The starting design was a nanobody against the flagellar protein FliT from Verrucomicrobiota. It lay across the target's helices, touching them with all three CDR loops.

Target sequence: MSARDHLFSLYEQWRRLSLAESEGIQRGDWAEVTRCQNAKHALQERIVAATDALKAEQTGLHCDRRETESAIRTVVSRLMELESQNSRQLAQQRAHADAEQADGDKATKNLRQVNRAYGQPRQTGWQNYS

Starting nanobody: QVQLVESGGGLVQAGGSLRLSCAASGRTIGDYAMGWFRQAPGKERDIVAAIFFFSGAEYYADSVKGRFTISRDNAKNTVYLQMNSLKPEDTAVYYCNAAPFLLPLIGGGGSWGQGTQVTVSS

Structure prediction before any mutation:
């Protein structure tokens, strides 16, 4: 399998995970959503490595990279749109859940606020002035 | 291992323009994304725009589409954000980020700059 074929197979795995994630968000299957997100976090390192392997192969062959880069750009742009769609769907689900709980259980509301979007806390740059 | 140096922030009137720069030093591998996040007072840090160094793919938050343009100079490992038609709502500290692949869109790490203030007066 060529380096290009391998990289595109990894993009396909990513696409399938994002579609499964979208279905999980729509039906409230948060275990499936978490599984898909974790799998994508693991898959990204393989994609980075496969991209480096492709660059090395193309340099050794002295081939024109323009068409391959354009094809990759098209696929990556489609994957970014899927992630944007998933992010919007997840935000809608969190907003809906918060509205329903506003009239009910405040302790349950606090549990929902434990995770930010996509489940990861962010660090701020100003904490490390130097 | 990636160090980020930001520049270009400042004070500008609504409708004006600014250009932010972020230069990366150290090793980047694969299809890293570089981009910009912003944090307004009392709000969480949100993605603004990103570009991938190998593929050239671009991402824009809905709130900035049509007004902001991200671009790259791969020889310098530098990313630019051209901000046009600025609104008071764009006032924030802008942070440069460099992260592997789609990590910025799915929540997570990478390397961060120190931030640069952008203030848009009405």

Residues are numbered sequentially along each chain, without an antibody scheme. The binder's CDR3 set Phe101, Leu102, Leu103 and Ile106 around the target's Trp14, His41 and Leu79. CDR2 covered the target's Ile72, Val76 and Met80, and CDR1 reached its Val48 and Thr51. All structures and binding effects here were computed rather than measured, and may be mistaken.

The first step mutated glycine 30 in CDR1 and phenylalanine 101 in CDR3, both to leucine, and was predicted to weaken binding greatly. No reliable pose emerged. Gly30 had only grazed the target, whereas Phe101 had nestled among the target's Tyr11, Trp14, Gln44, Ile47, Val76 and Leu79. Leucine might fill that largely hydrophobic pocket less well, but either mutation could have been responsible.

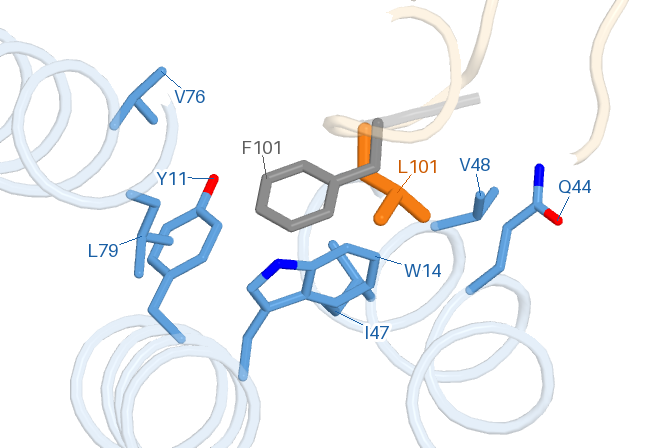
Phenylalanine 101 to leucine near the target's Tyr11, Trp14 and Ile47, with the old side chain gray, the new one orange and target residues blue. Dashes in these pictures mark polar contacts in a single prediction; some don't hold up in repeat predictions, and the text doesn't count them.

Mutating serine 55 in CDR2 to tryptophan was expected to reduce affinity. Serine had fitted against the target's Ile72 and Arg73, with a backbone hydrogen bond to the latter. Tryptophan kept that bond and reached the target's Thr51, Leu54, Lys55 and Glu69, but the pose shifted, bringing the binder's Asp31 near the like-charged target Asp52. The ring may have been too bulky.

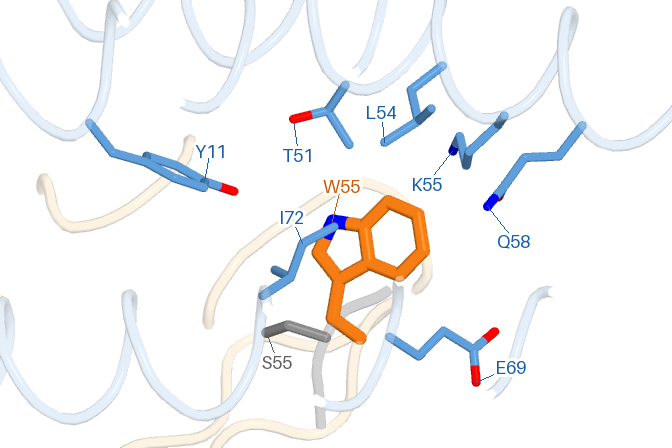
Serine 55 to tryptophan, with the target's Leu54, Lys55, Glu69 and Ile72.

Changing tyrosine 59 in CDR2 to phenylalanine left predicted binding about the same, and was not kept. Although the pose moved, both rings rested on the target's Met80 and Ser84, suggesting that the hydroxyl mattered little in this design.

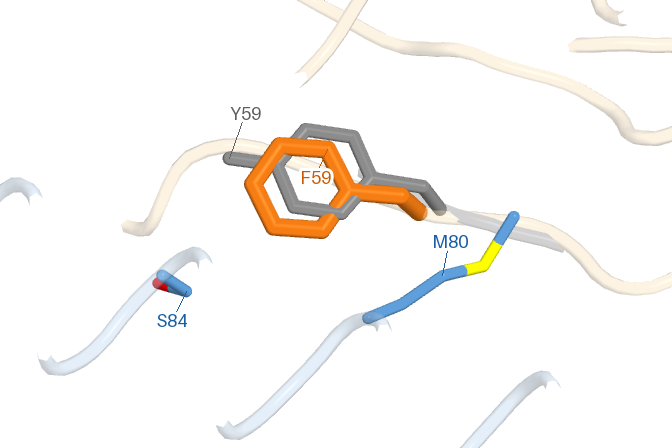
Tyrosine 59 to phenylalanine beside the target's Met80 and Ser84.

With tyrosine 59 mutated to aspartate instead, the design came out far behind in the prediction and had no dependable pose. A short, charged side chain probably could not cover the target's nonpolar Met80 as either ring had.

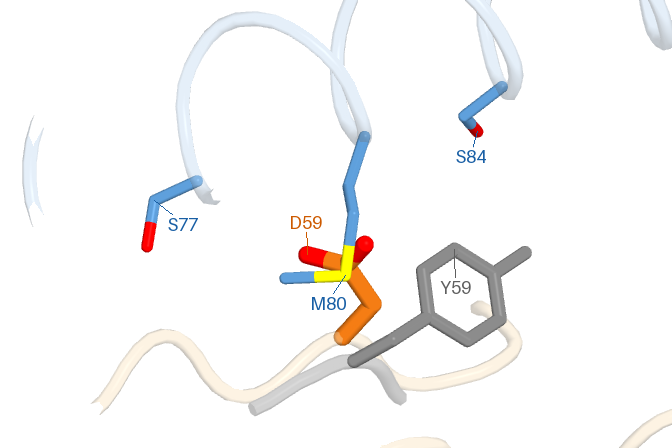
Tyrosine 59 to aspartate, overlaid on the earlier pose near the target's Ser77, Met80 and Ser84.

In CDR3, leucine 102 to asparagine with leucine 103 to valine was expected to reduce affinity sharply. The model could not place this variant with confidence. Leu102 had contacted the target's Trp14, Leu79 and Met80, and Leu103 its His41 and Gln44. Adding polarity at one position and shortening the other plausibly undermined this packing.

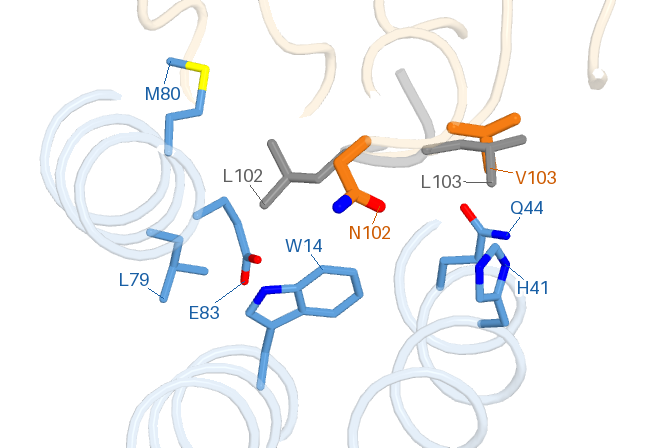
Leucine 102 to asparagine and leucine 103 to valine, overlaid on the earlier pose near the target's Trp14, His41 and Leu79.

The next step combined phenylalanine 54 to tyrosine in CDR2 with leucine 102 to isoleucine, and was predicted to strengthen binding. Each kept its target partners: Thr51, Lys55 and Glu69 for Tyr54, and Trp14, Leu79 and Met80 for Ile102. The binder's Leu103 also gained contact with the target's Trp14. A hydroxyl suits polar surroundings and isoleucine preserves hydrophobic bulk, but neither could be credited alone. Both were carried forward into the best design so far.

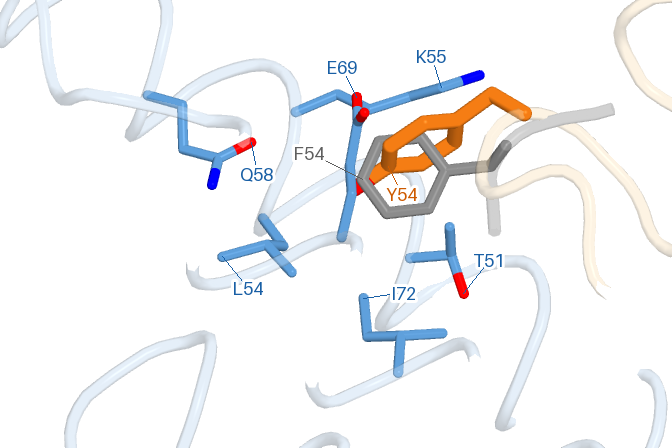
Phenylalanine 54 to tyrosine among the target's Thr51, Lys55, Gln58 and Glu69.

On that background, isoleucine 106 to phenylalanine in CDR3 came out ahead in the prediction. Ile106 had by then been leaning on the target's Tyr118. In a shifted pose, phenylalanine lay against the target's Met80, Glu83 and Ser84, and its broad ring probably covered that helix better. This became the best design so far and the basis for what followed.

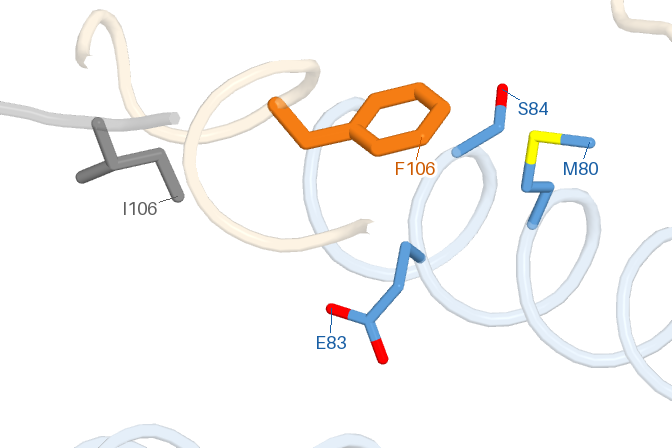
Isoleucine 106 to phenylalanine at the target's Met80, Glu83 and Ser84, with the old binder overlaid on the new pose.

A large drop in affinity was expected from mutating glycine 109 in CDR3 to serine. Glycine had no stable target contact, and serine only brushed the target's Tyr118 and Gln120. Yet the pose changed and CDR1 lost its hold: Ile29 left the target's Val48, and Gly30 lost the backbone hydrogen bonds it had by then formed with the target's Asp52 and Lys55. CDR3 may have needed glycine's flexibility.

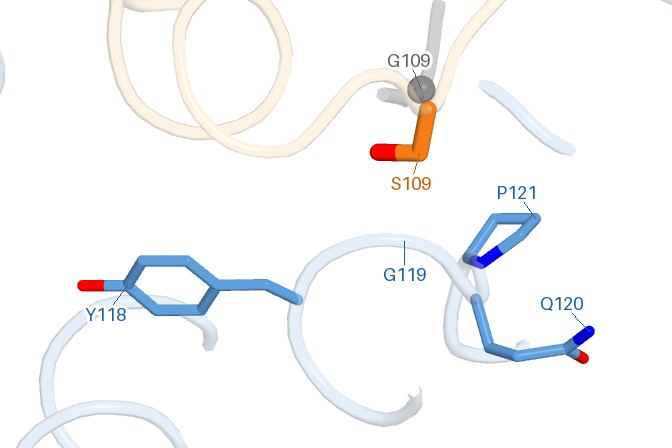
Glycine 109 to serine near the target's Tyr118 and Gln120.

Alanine 57 to isoleucine in CDR2, together with leucine 103 to phenylalanine, was predicted to weaken binding considerably. Ile57 kept alanine's target partners, Arg73 and Val76. Phe103 still touched the target's Trp14 and Gln44 but lost its Lys40 and His41, and the backbone hydrogen bonds from binder positions 102 and 103 to Gln44 disappeared. The ring may have fitted poorly, though its effect was not isolated.

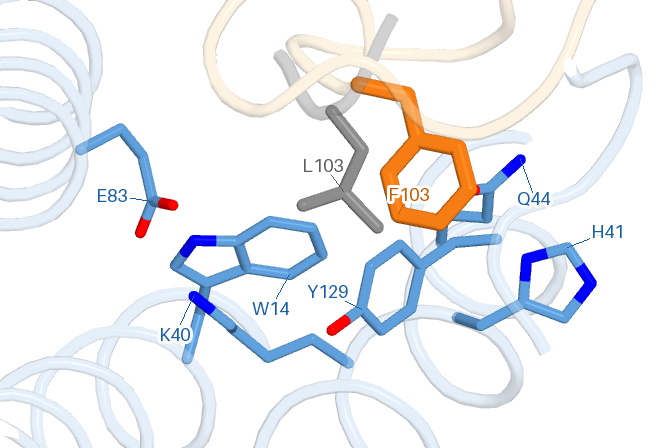
Leucine 103 to phenylalanine among the target's Trp14, Lys40, His41 and Gln44.

Pairing leucine 103 to phenylalanine with glycine 107 to arginine, also in CDR3, put the design far behind in the prediction. Arg107, like glycine, found no steady partner. Phe103 moved toward the target's Gln37 and away from its His41 and Gln44, while CDR1's hold was lost. Again, leucine seemed the better shape, although arginine could have contributed.

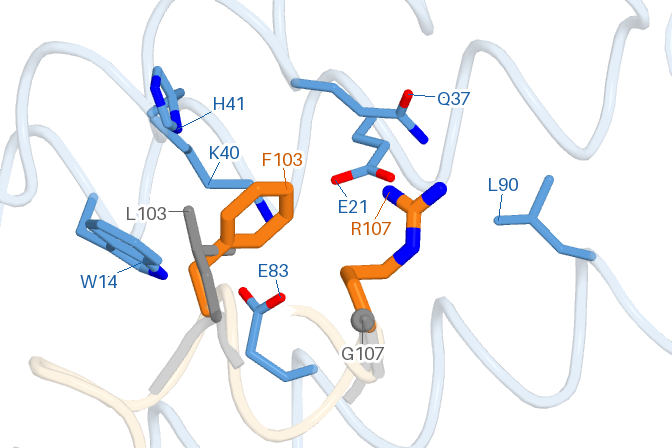
Leucine 103 to phenylalanine and glycine 107 to arginine, with the target's Trp14, Gln37, Lys40 and His41.

Serine 55 to leucine with proline 100 to arginine in CDR3 was expected to reduce affinity substantially. Leu55 kept the backbone bond to the target's Arg73 but traded packing there for the target's Glu69. Arg100 pressed on the target's Val48, which proline had only skimmed, and the binder's Ile29 and Gly30 lost their contacts.

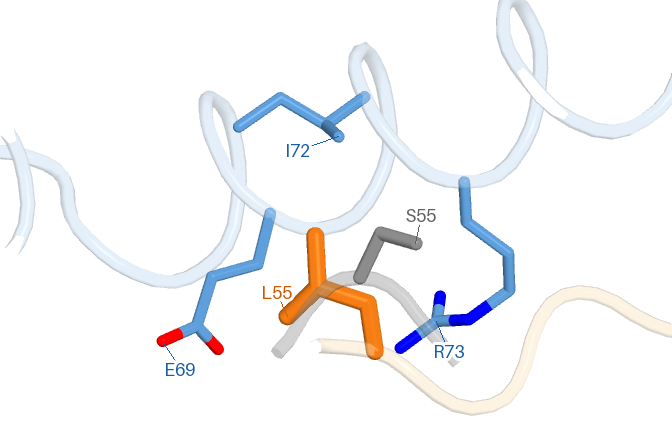
Serine 55 to leucine beside the target's Glu69, Ile72 and Arg73.

Alone, serine 55 to leucine was predicted to weaken binding greatly, so Arg100 was not needed for such a loss. Leucine made the same contacts, the pose shifted and CDR1's hold gave way. As with tryptophan, the binder's Asp31 approached the target's Asp52. Both larger residues apparently pushed the binder out of position.

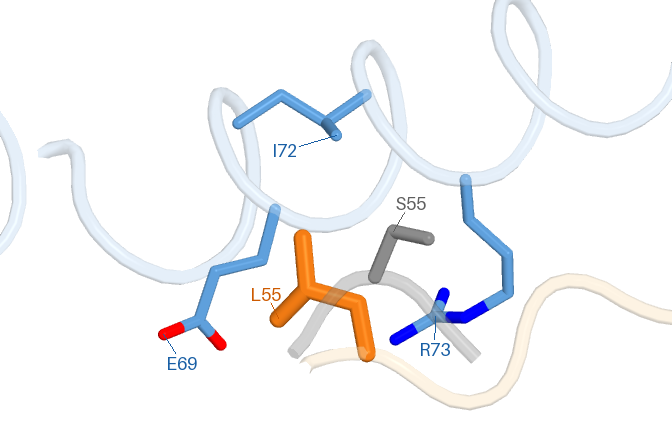
Serine 55 to leucine alone, with the target's Glu69, Ile72 and Arg73.

The combination of alanine 57 to isoleucine and glycine 107 to arginine fell far behind in the prediction. Ile57 added contact with the target's Met80. Arg107 formed salt bridges with the target's Glu21 and Glu83 and a hydrogen bond to its Tyr118, but sat near its positive Lys40. These gains evidently did not offset the shifted pose and lost CDR1 contacts.

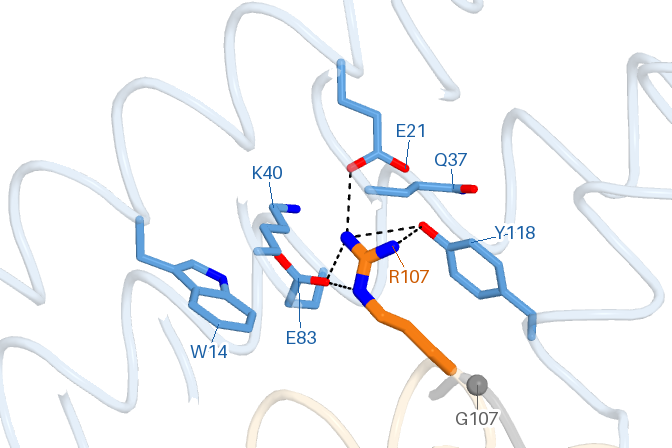
Glycine 107 to arginine among the target's Glu21, Lys40, Glu83 and Tyr118.

Mutating glycine 30 to valine was expected to reduce affinity steeply, and gave no trustworthy pose. Glycine's backbone had bonded to the target's Asp52 and Lys55. A side chain may obstruct that close approach or distort the loop, which would also fit the earlier result with leucine.

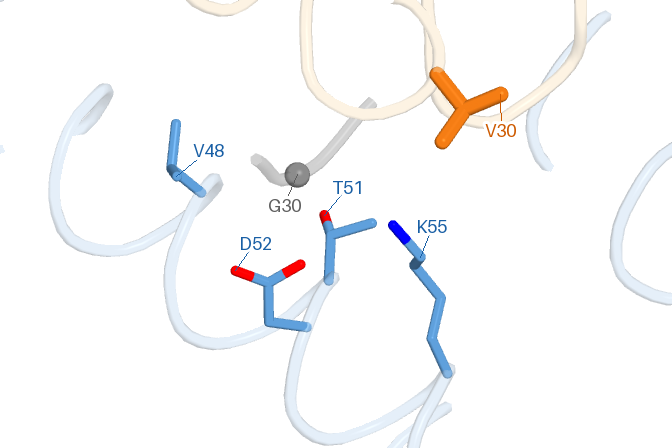
Glycine 30 to valine, overlaid on the earlier pose near the target's Val48, Asp52 and Lys55.

Phenylalanine 101 to glycine with glycine 107 to arginine was predicted to weaken binding severely. Gly101 gave up the pocket and merely grazed the target's Gln44, while Arg107 rested on the target's Tyr118. The pose moved and CDR1 again lost its hold. The emptied pocket was a likely cause, but every design with Arg107 had fared poorly.

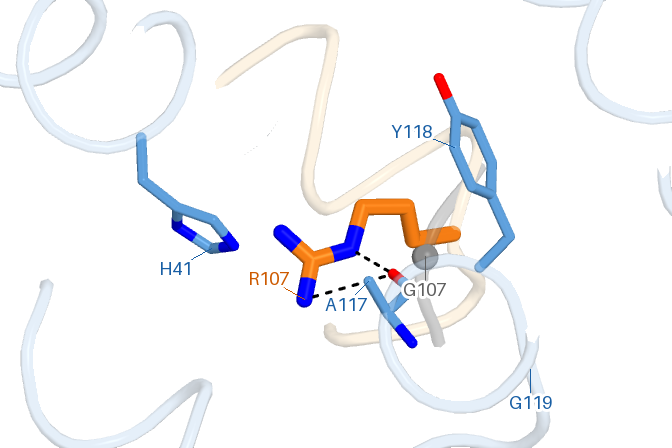
Glycine 107 to arginine near the target's His41 and Tyr118.

The best design overall carried phenylalanine 54 to tyrosine, leucine 102 to isoleucine and isoleucine 106 to phenylalanine. It came out far ahead of the start in the prediction, with a confidently modelled interface in which its Tyr54 and Tyr59 hydrogen-bonded to the target's Gln58 and Ser84, respectively.

Final nanobody: QVQLVESGGGLVQAGGSLRLSCAASGRTIGDYAMGWFRQAPGKERDIVAAIFFYSGAEYYADSVKGRFTISRDNAKNTVYLQMNSLKPEDTAVYYCNAAPFILPLFGGGGSWGQGTQVTVSS

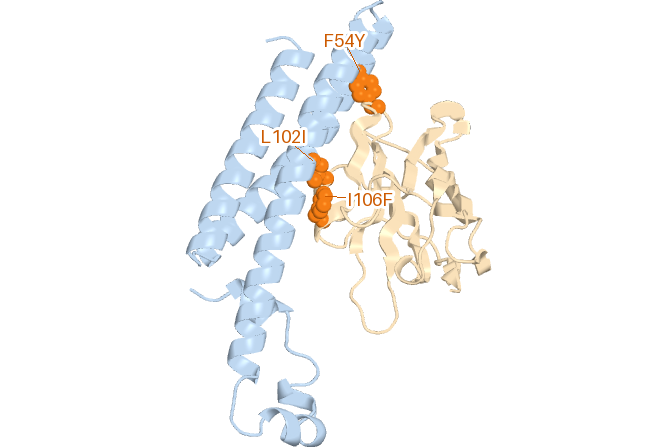
The final complex, with the target pale blue, the binder pale orange and side chains that differ from the start as orange spheres.

Against this target, the predictions favored a hydrophobic CDR3: phenylalanine at 101 in the pocket by the target's Tyr11, Trp14 and Ile47, isoleucine and leucine at 102 and 103 with backbone bonds to its Gln44, and phenylalanine at 106 over its Met80. In CDR2 they favored aromatic rings at 54 and 59 and a small residue at 55, and in CDR1 a glycine at 30. They disfavored bulk at binder positions 30 and 55, aspartate at 59 and serine at 109. Isoleucine at 57, phenylalanine at 103 and arginine at 107 also looked unfavorable, though they were tried only in combinations. New local contacts did not help when the binder lost its CDR1 hold on the target's Val48, Asp52 and Lys55.